Interviewer: What is the target, and where does the binder sit?

Designer: It is the pyrimidine/purine nucleoside phosphorylase of Rhodopirellula baltica. The binder, an antibody Fv, is modelled against strands and adjoining loops that mix aromatic, polar and charged side chains. All structures and outcomes here are computed predictions about the interface, not measurements.

Interviewer: The target sequence is: MQVNEYFDGNVTSIAFENGEGRATSGVMLVGDYEFGTSEKELMKIVSGKLEAKLPGEPGFRAYPAGSEFRIDANQKFQVRVIEPTAYLCFYS

The starting antibody is: VH: QVQLVQSGAEVKKPGSSVKVSCKASGGTFTGFVFHWVRQAPGQGLEWIGRIELYYGKANYNQKFKGRATITADKSTSTAYMELSSLRSEDTAVYYCARDQGKGGFYLDYWGQGTLVTVSS VL: QIQLTQSPSSLSASVGDRVTITCSASSSIDTIYWYQQKPGKAPKAWIYYTSKLASGVPSRFSGSGSGTDYTLTISSLQPEDFATYYCQQFDNNSVTFGGGTKVEIK

Structure prediction before any mutation:
Amino acid sequence: MQVNEYFDGNVTSIAFENGEGRATSGVMLVGDYEFGTSEKELMKIVSGKLEAKLPGEPGFRAYPAGSEFRIDANQKFQVRVIEPTAYLCFYS
Amino acid sequence: QVQLVQSGAEVKKPGSSVKVSCKASGGTFTGFVFHWVRQAPGQGLEWIGRIELYYGKANYNQKFKGRATITADKSTSTAYMELSSLRSEDTAVYYCARDQGKGGFYLDYWGQGTLVTVSS
Amino acid sequence: QIQLTQSPSSLSASVGDRVTITCSASSSIDTIYWYQQKPGKAPKAWIYYTSKLASGVPSRFSGSGSGTDYTLTISSLQPEDFATYYCQQFDNNSVTFGGGTKVEIK
């Protein structure tokens, strides 16, 4: 399996593909991060808690377990991870 | 230690193309984003574009769109940048760099650079 | 596309001096990144996410700023700090570098 490591290993994901498309399953440790997108992304929060400031929004919103958000391609967004958070990310 | 090893220096004529390679080796790094950045003699840094290694999707600086082609070979952890219709102002050191933060924010490992000289 | 303007373009300072380099964006941005480059070498990541030091960067370096105005500060300049420093941002599908600030010993 292809393993991706970001931010000195504080964000780690595993790439896979299934009937829902190309995806990563990962964990983000507590911290502040900025991500960029090369494709549209659907982020699904599985376990944990983070806040994200999405493109065009004035500030951070909380995204608890079970929530999701979308980011268009060629954008950036900021994330504050409040507790270690497991997620799925789908690319299109 | 992660290393980015680039192909050797090239001398090219105006109007031709060059293809520079960048191989990641010496670690467990997988599935990261490569950026290409150039630096003309005595000048600053100029971003050319990027590619996500595991999905192969490339994005370009608008200045180079139509002339630059960035590709990757996931099986060998190698990225490529081809620049066509070369002119003298394309003379530069071409760097590849890894994006530790995914998306162009934190270029933590850089290749040694590849000098491309365009002269008639 | 956002433009980054670094100031000054070069400076001369003595060992022990406090040095401040500025990077001004043409419109508001959320974060900035800094790189150090020594002659004949590739750039090195230096400061990320505006204020966080890259691995191995001495604590005499700091970064700050918000909106359009960002700074890199060296609290007490050392001989090994001779380099050109570049700011960088990503916005609107492009990576942009500032023009660089060359730091030289007086």

How do we refer to residues?

Designer: H: and L: mark the heavy and light chains, each numbered sequentially, and unprefixed residues are the target's. Each trial is compared with the template, the best design so far.

Interviewer: The first trial changes H:Thr30 to Ser, H:Glu52 to Asp, H:Tyr54 to Leu and H:Phe105 to Tyr. What happens?

Designer: It ranks far better and becomes the template. H:Leu54 lies against Thr24 and Tyr91, whereas the tyrosine met Gln2. H:Ser30 now touches Gln2, giving up a hydrogen bond to the Val3 backbone. H:Asp52 keeps the hydrogen bond to Ser38 and adds packing, and H:Arg50 bonds there too. H:Tyr105, however, loses the phenylalanine's packing. A closer fit around Ser38 and Tyr91 may outweigh that, but no substitution can be credited alone.

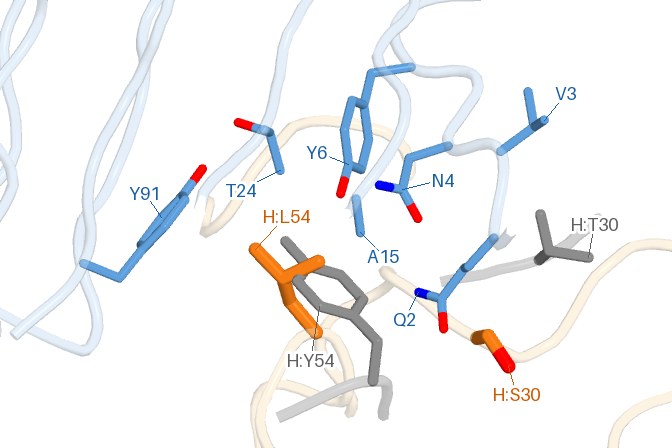
H:Tyr54 to Leu and H:Thr30 to Ser, with old side chains gray, new ones orange, and target residues including Gln2, Thr24 and Tyr91 blue. Each close-up shows one of several predicted models, with close polar atoms joined by dashes; the text goes by what most predictions agree on, which may be fewer bonds.

Interviewer: What about H:Phe32 to Tyr, H:Phe34 to Tyr, H:Tyr55 to Leu and L:Asn93 to Gly?

Designer: Predicted binding is essentially unchanged, so the template stays. H:Tyr32 adds a hydrogen bond to the Glu5 backbone. H:Leu55 keeps Tyr91 but exchanges Arg22 and Ala23 for Ser38 and Glu39. L:Gly93 trades a bond to Gln75 for a backbone bond with Asn74, and H:34 makes no lasting contact either way. Gains and losses may cancel.

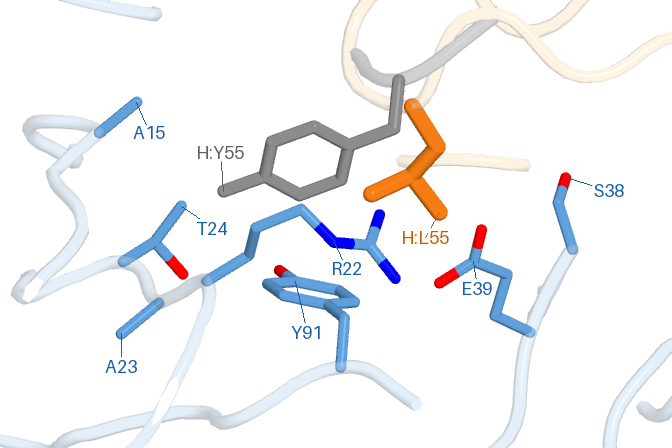
H:Tyr55 to Leu, with Arg22, Ser38, Glu39 and Tyr91.

Interviewer: And H:Leu54 to Glu, H:Tyr55 to Phe, H:Ala58 to Thr and H:Gln100 to Arg?

Designer: The modelled interaction gets weaker. H:Arg100 gains a salt bridge with Asp8, but H:Glu54 abandons Thr24 and Tyr91 for a hydrogen bond to Tyr6. H:Phe55, lacking a hydroxyl, loses the Ala23 bond, while H:58 stays uninvolved. The new polar contacts possibly fail to repay the lost packing.

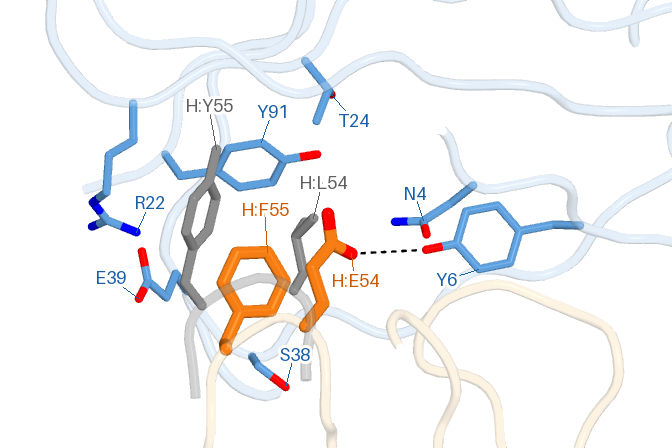
H:Tyr55 to Phe and H:Leu54 to Glu, with Tyr6, Thr24 and Tyr91.

Interviewer: How do H:Phe32 to Tyr, H:Gln100 to Tyr and L:Asn93 to Ser fare?

Designer: They rank worse. H:Tyr32 bonds to the Glu5 backbone, H:Tyr100 adds packing against Phe7 and a bond to Asp8, and L:Ser93 bonds to the Asn74 backbone instead of Gln75. Elsewhere, H:Arg50 loses its Ser38 bond, which may matter, but the contacts give no clear explanation.

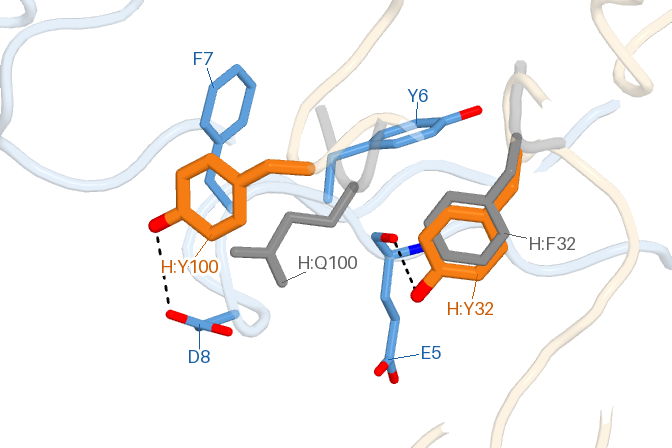
H:Gln100 to Tyr and H:Phe32 to Tyr, beside Glu5, Tyr6, Phe7 and Asp8.

Interviewer: Suppose H:Tyr55 to Leu is paired with H:Gln100 to Tyr?

Designer: Predicted binding is reduced. H:Leu55 leaves Arg22 and Ala23 for Glu39, and H:Tyr100 again engages Phe7 and Asp8. Meanwhile, L:Thr31 loses its bond to Lys76, and L:Asp30 comes near the like-charged Glu34. A bulky residue at H:100 may gain local contacts at the expense of the wider fit.

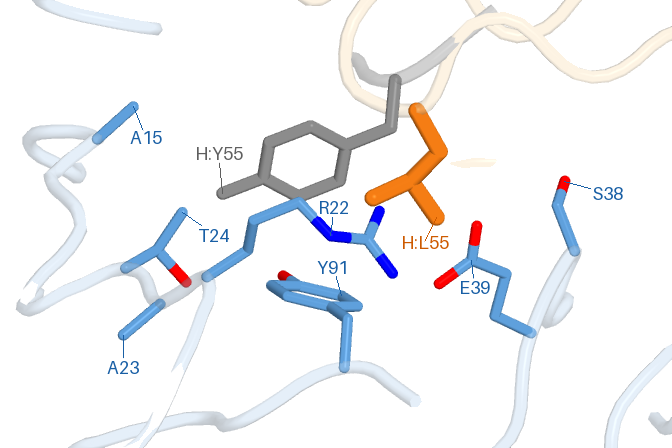
H:Tyr55 to Leu, among Arg22, Ala23, Glu39 and Tyr91.

Interviewer: What follows from H:Gln100 to His, H:Gly101 to Ser, H:Lys102 to Trp and L:Asn93 to Tyr?

Designer: The design ranks far worse, and the prediction cannot place it reliably. In the template, H:Lys102 lies against Tyr6, Phe35 and Tyr91 and forms a salt bridge with Glu41. Lysine's slender hydrocarbon stem and charged tip suit that setting, so its loss is a plausible cause, though not an isolated one.

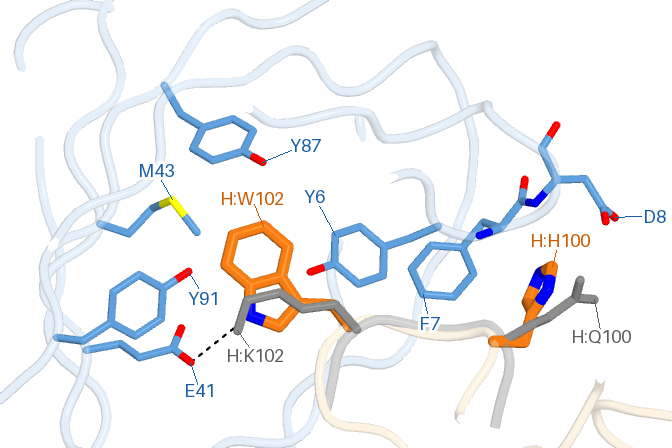
H:Lys102 to Trp and H:Gln100 to His, with Tyr6, Phe7, Glu41 and Tyr91.

Interviewer: And H:Tyr55 to Leu with H:Asp99 to Gly and L:Ser51 to Asp?

Designer: The modelled interface improves, making this the template. H:Leu55 again swaps Arg22 and Ala23 for Ser38 and Glu39, retaining Tyr91, to which H:Lys102 gains a hydrogen bond. Neither H:99 nor L:51 contacts the target consistently, before or after. Since the leucine brought no gain in earlier combinations, these two may help indirectly, perhaps through loop shape or charge.

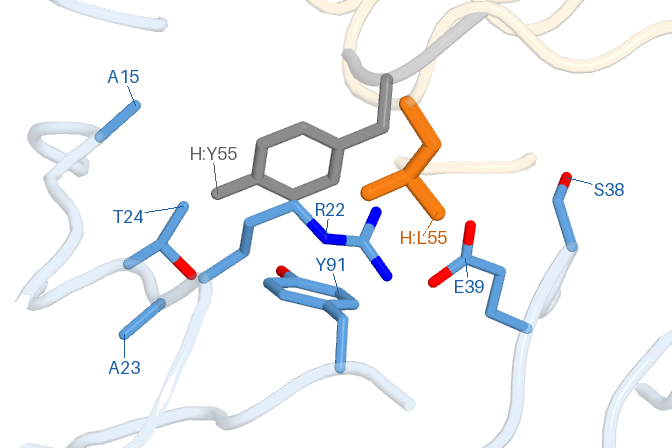
H:Tyr55 to Leu, near Ala23, Ser38, Glu39 and Tyr91.

Interviewer: What about H:Gln100 to Trp, H:Gly103 to Lys and L:Tyr49 to Trp?

Designer: They are predicted to impair binding severely, leaving no trustworthy arrangement of the complex. Previously, H:Gln100 rested on Phe7, H:Gly103 made a backbone hydrogen bond with Gly36, and L:Tyr49 covered Tyr33 and Glu34. All three replacements are larger, so crowding is a reasonable guess.

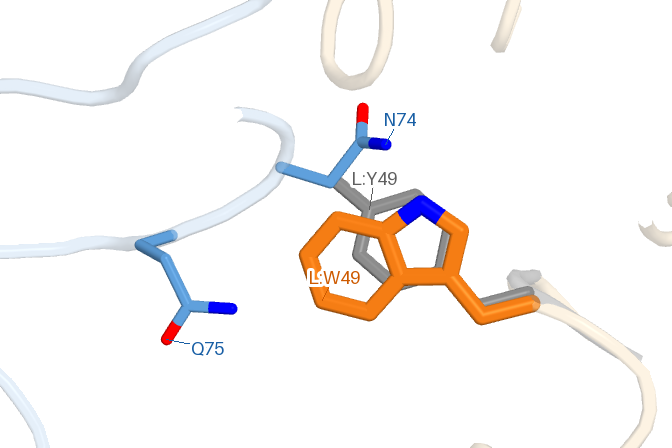
L:Tyr49 to Trp, with the old binder overlaid on the new pose and Asn74 and Gln75 drawn.

Interviewer: What do H:Phe32 to Tyr and L:Asn93 to Ser do?

Designer: Predicted binding is slightly improved, and both enter the template. H:Tyr32 keeps its ring against Tyr6 and bonds to the Glu5 backbone, presumably through the added hydroxyl. L:Ser93 touches Asn74 as the asparagine did. This pair ranked worse alongside H:Tyr100, which casts suspicion on that residue, although the template also differed.

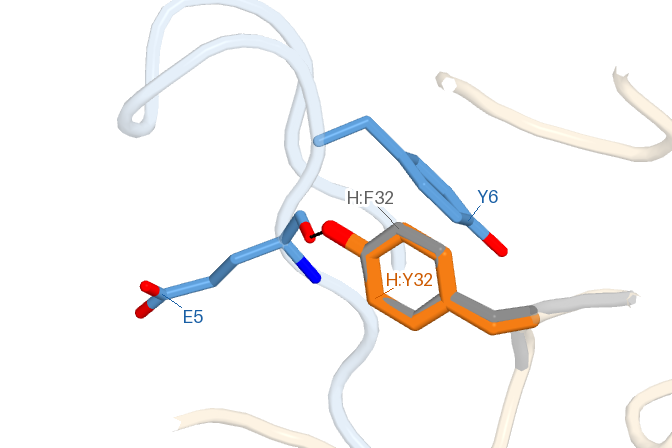
H:Phe32 to Tyr, beside Glu5 and Tyr6.

Interviewer: How about H:Leu55 to Tyr and L:Phe90 to Asp?

Designer: The modelled interface deteriorates sharply. L:Phe90 lay across Asn74, Gln75 and Lys76, whereas aspartate offers only a backbone hydrogen bond to Lys76. H:Tyr55 bonds to Glu41 but leaves Glu39, and H:Tyr32 loses its Glu5 bond. Earlier templates tolerated H:Tyr55, so the missing ring at L:90 seems the likelier cause.

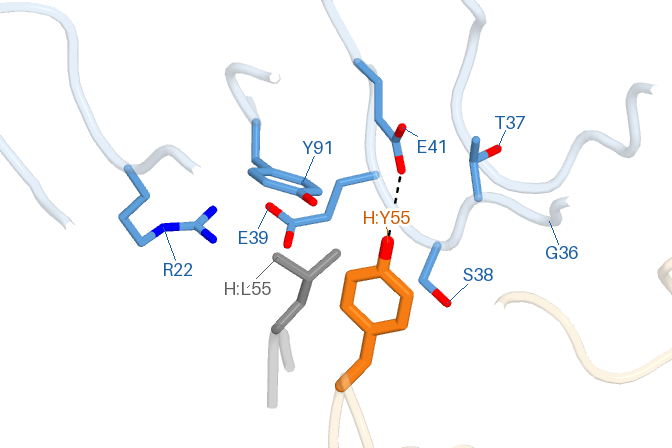
H:Leu55 to Tyr, with Ser38, Glu39, Glu41 and Tyr91.

Interviewer: And H:Tyr32 to Asn with L:Phe90 to Tyr?

Designer: That ranks about the same, and the template is kept. L:Tyr90 preserves the ring's packing and adds a bond to the Asn74 backbone, while H:Asn32 only grazes Glu5 and Tyr6. The effects could offset each other, or both could be small.

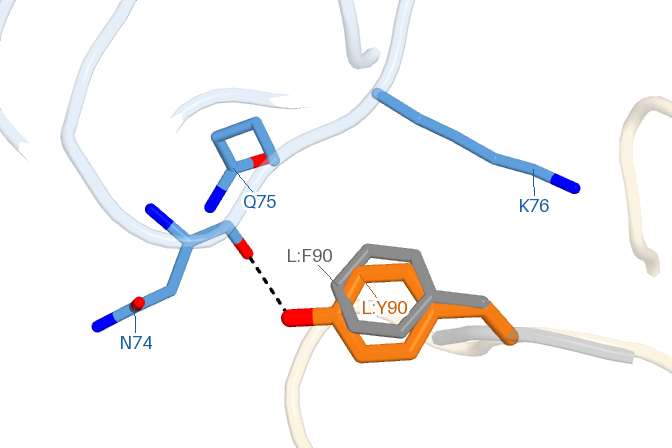
L:Phe90 to Tyr, beside Asn74, Gln75 and Lys76.

Interviewer: What happens with H:Leu55 to Tyr and H:Gly101 to Tyr?

Designer: The modelled interaction gets weaker. H:Tyr55 returns to Arg22 and Ala23, and H:Tyr101 reaches Phe7, Glu34 and Phe35, where glycine made little contact. However, the H:Gly103 bond with Gly36 disappears, as does the L:Asp30 salt bridge with Lys53. Accommodating the rings may displace these existing contacts.

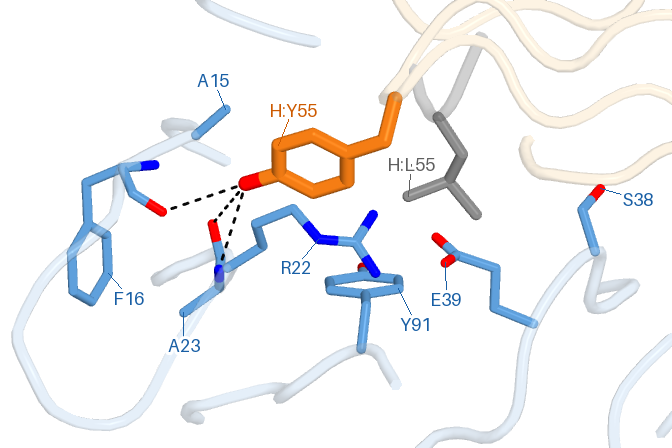
H:Leu55 to Tyr, with Phe16, Arg22, Ala23 and Tyr91.

Interviewer: What of H:Leu54 to Asn, H:Leu55 to Ile, H:Tyr105 to Ser and L:Asn92 to Thr?

Designer: Predicted binding is greatly reduced, and the antibody shifts on the target. H:Asn54 loses Thr24, H:Ile55 retains only Glu39, and H:Ser105 lacks even the tyrosine's faint contacts. L:Thr92 exchanges a bond to Gln75 for packing against Asn74. Together, these changes probably remove support that seats the heavy chain.

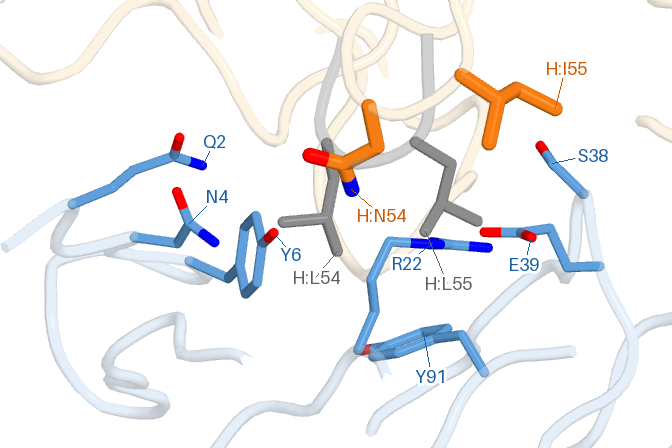
H:Leu55 to Ile and H:Leu54 to Asn, with Gln2, Ser38, Glu39 and Tyr91.

Interviewer: And H:Leu55 to Arg, L:Asp30 to Asn and L:Ser93 to Gly?

Designer: This trial ranks far worse, with a placement too uncertain to read new contacts. Arginine puts a charge where leucine met Tyr91, asparagine removes the charge that paired with Lys53, and glycine drops the side chain beside Asn74. Any of these could contribute.

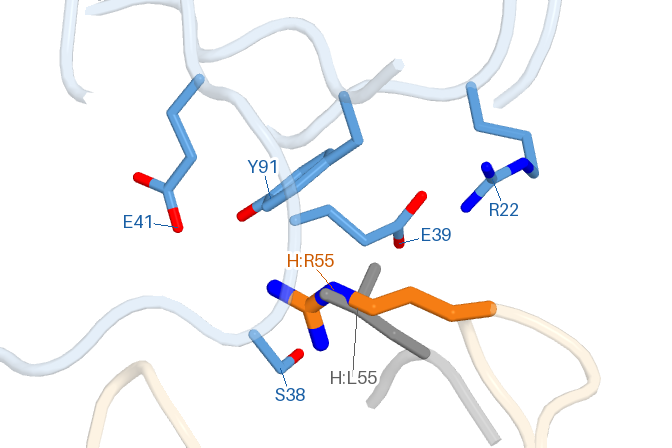
H:Leu55 to Arg, with Arg22, Glu39, Glu41 and Tyr91.

Interviewer: Which design is best overall?

Designer: The ninth trial's, which also carries the substitutions of the first and seventh, and ranks far better than the start. Its sequence is: VH: QVQLVQSGAEVKKPGSSVKVSCKASGGTFSGYVFHWVRQAPGQGLEWIGRIDLLLGKANYNQKFKGRATITADKSTSTAYMELSSLRSEDTAVYYCARGQGKGGYYLDYWGQGTLVTVSS VL: QIQLTQSPSSLSASVGDRVTITCSASSSIDTIYWYQQKPGKAPKAWIYYTDKLASGVPSRFSGSGSGTDYTLTISSLQPEDFATYYCQQFDNSSVTFGGGTKVEIK

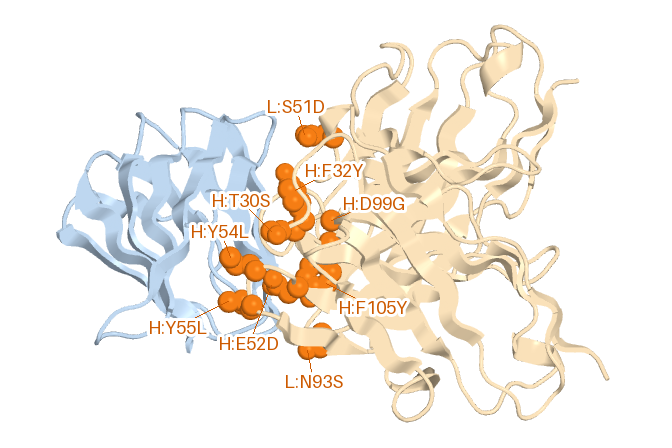
The whole final complex, with the target pale blue, the binder pale orange and side chains that differ from the start as orange spheres.

Interviewer: So what does this target want from a binder?

Designer: The predictions favor lysine at H:102, reaching past aromatic residues to Glu41, flanked by glycines in a loop whose backbone pairs with Gly36. They favor leucines at H:54 and H:55 against Thr24 and Tyr91, with H:Arg50 and H:Asp52 hydrogen bonding to Ser38. Tyrosine at H:32 with serine at L:93 adds a little, and H:Gly99 and L:Asp51 may help indirectly.

In the light chain, they favor an aromatic ring at L:90 across Asn74 to Lys76. The best model also retains hydrogen bonds to Glu34 from L:Thr31, L:Tyr33 and L:Tyr49, and salt bridges from L:Asp30 to Lys53 and L:Lys52 to Asp32.

Because substitutions came in groups, individual preferences remain inferences. Still, the predictions argue against enlarging H:100 through H:103, making H:54 polar, charging H:55 or removing the ring at L:90, even when new contacts appear.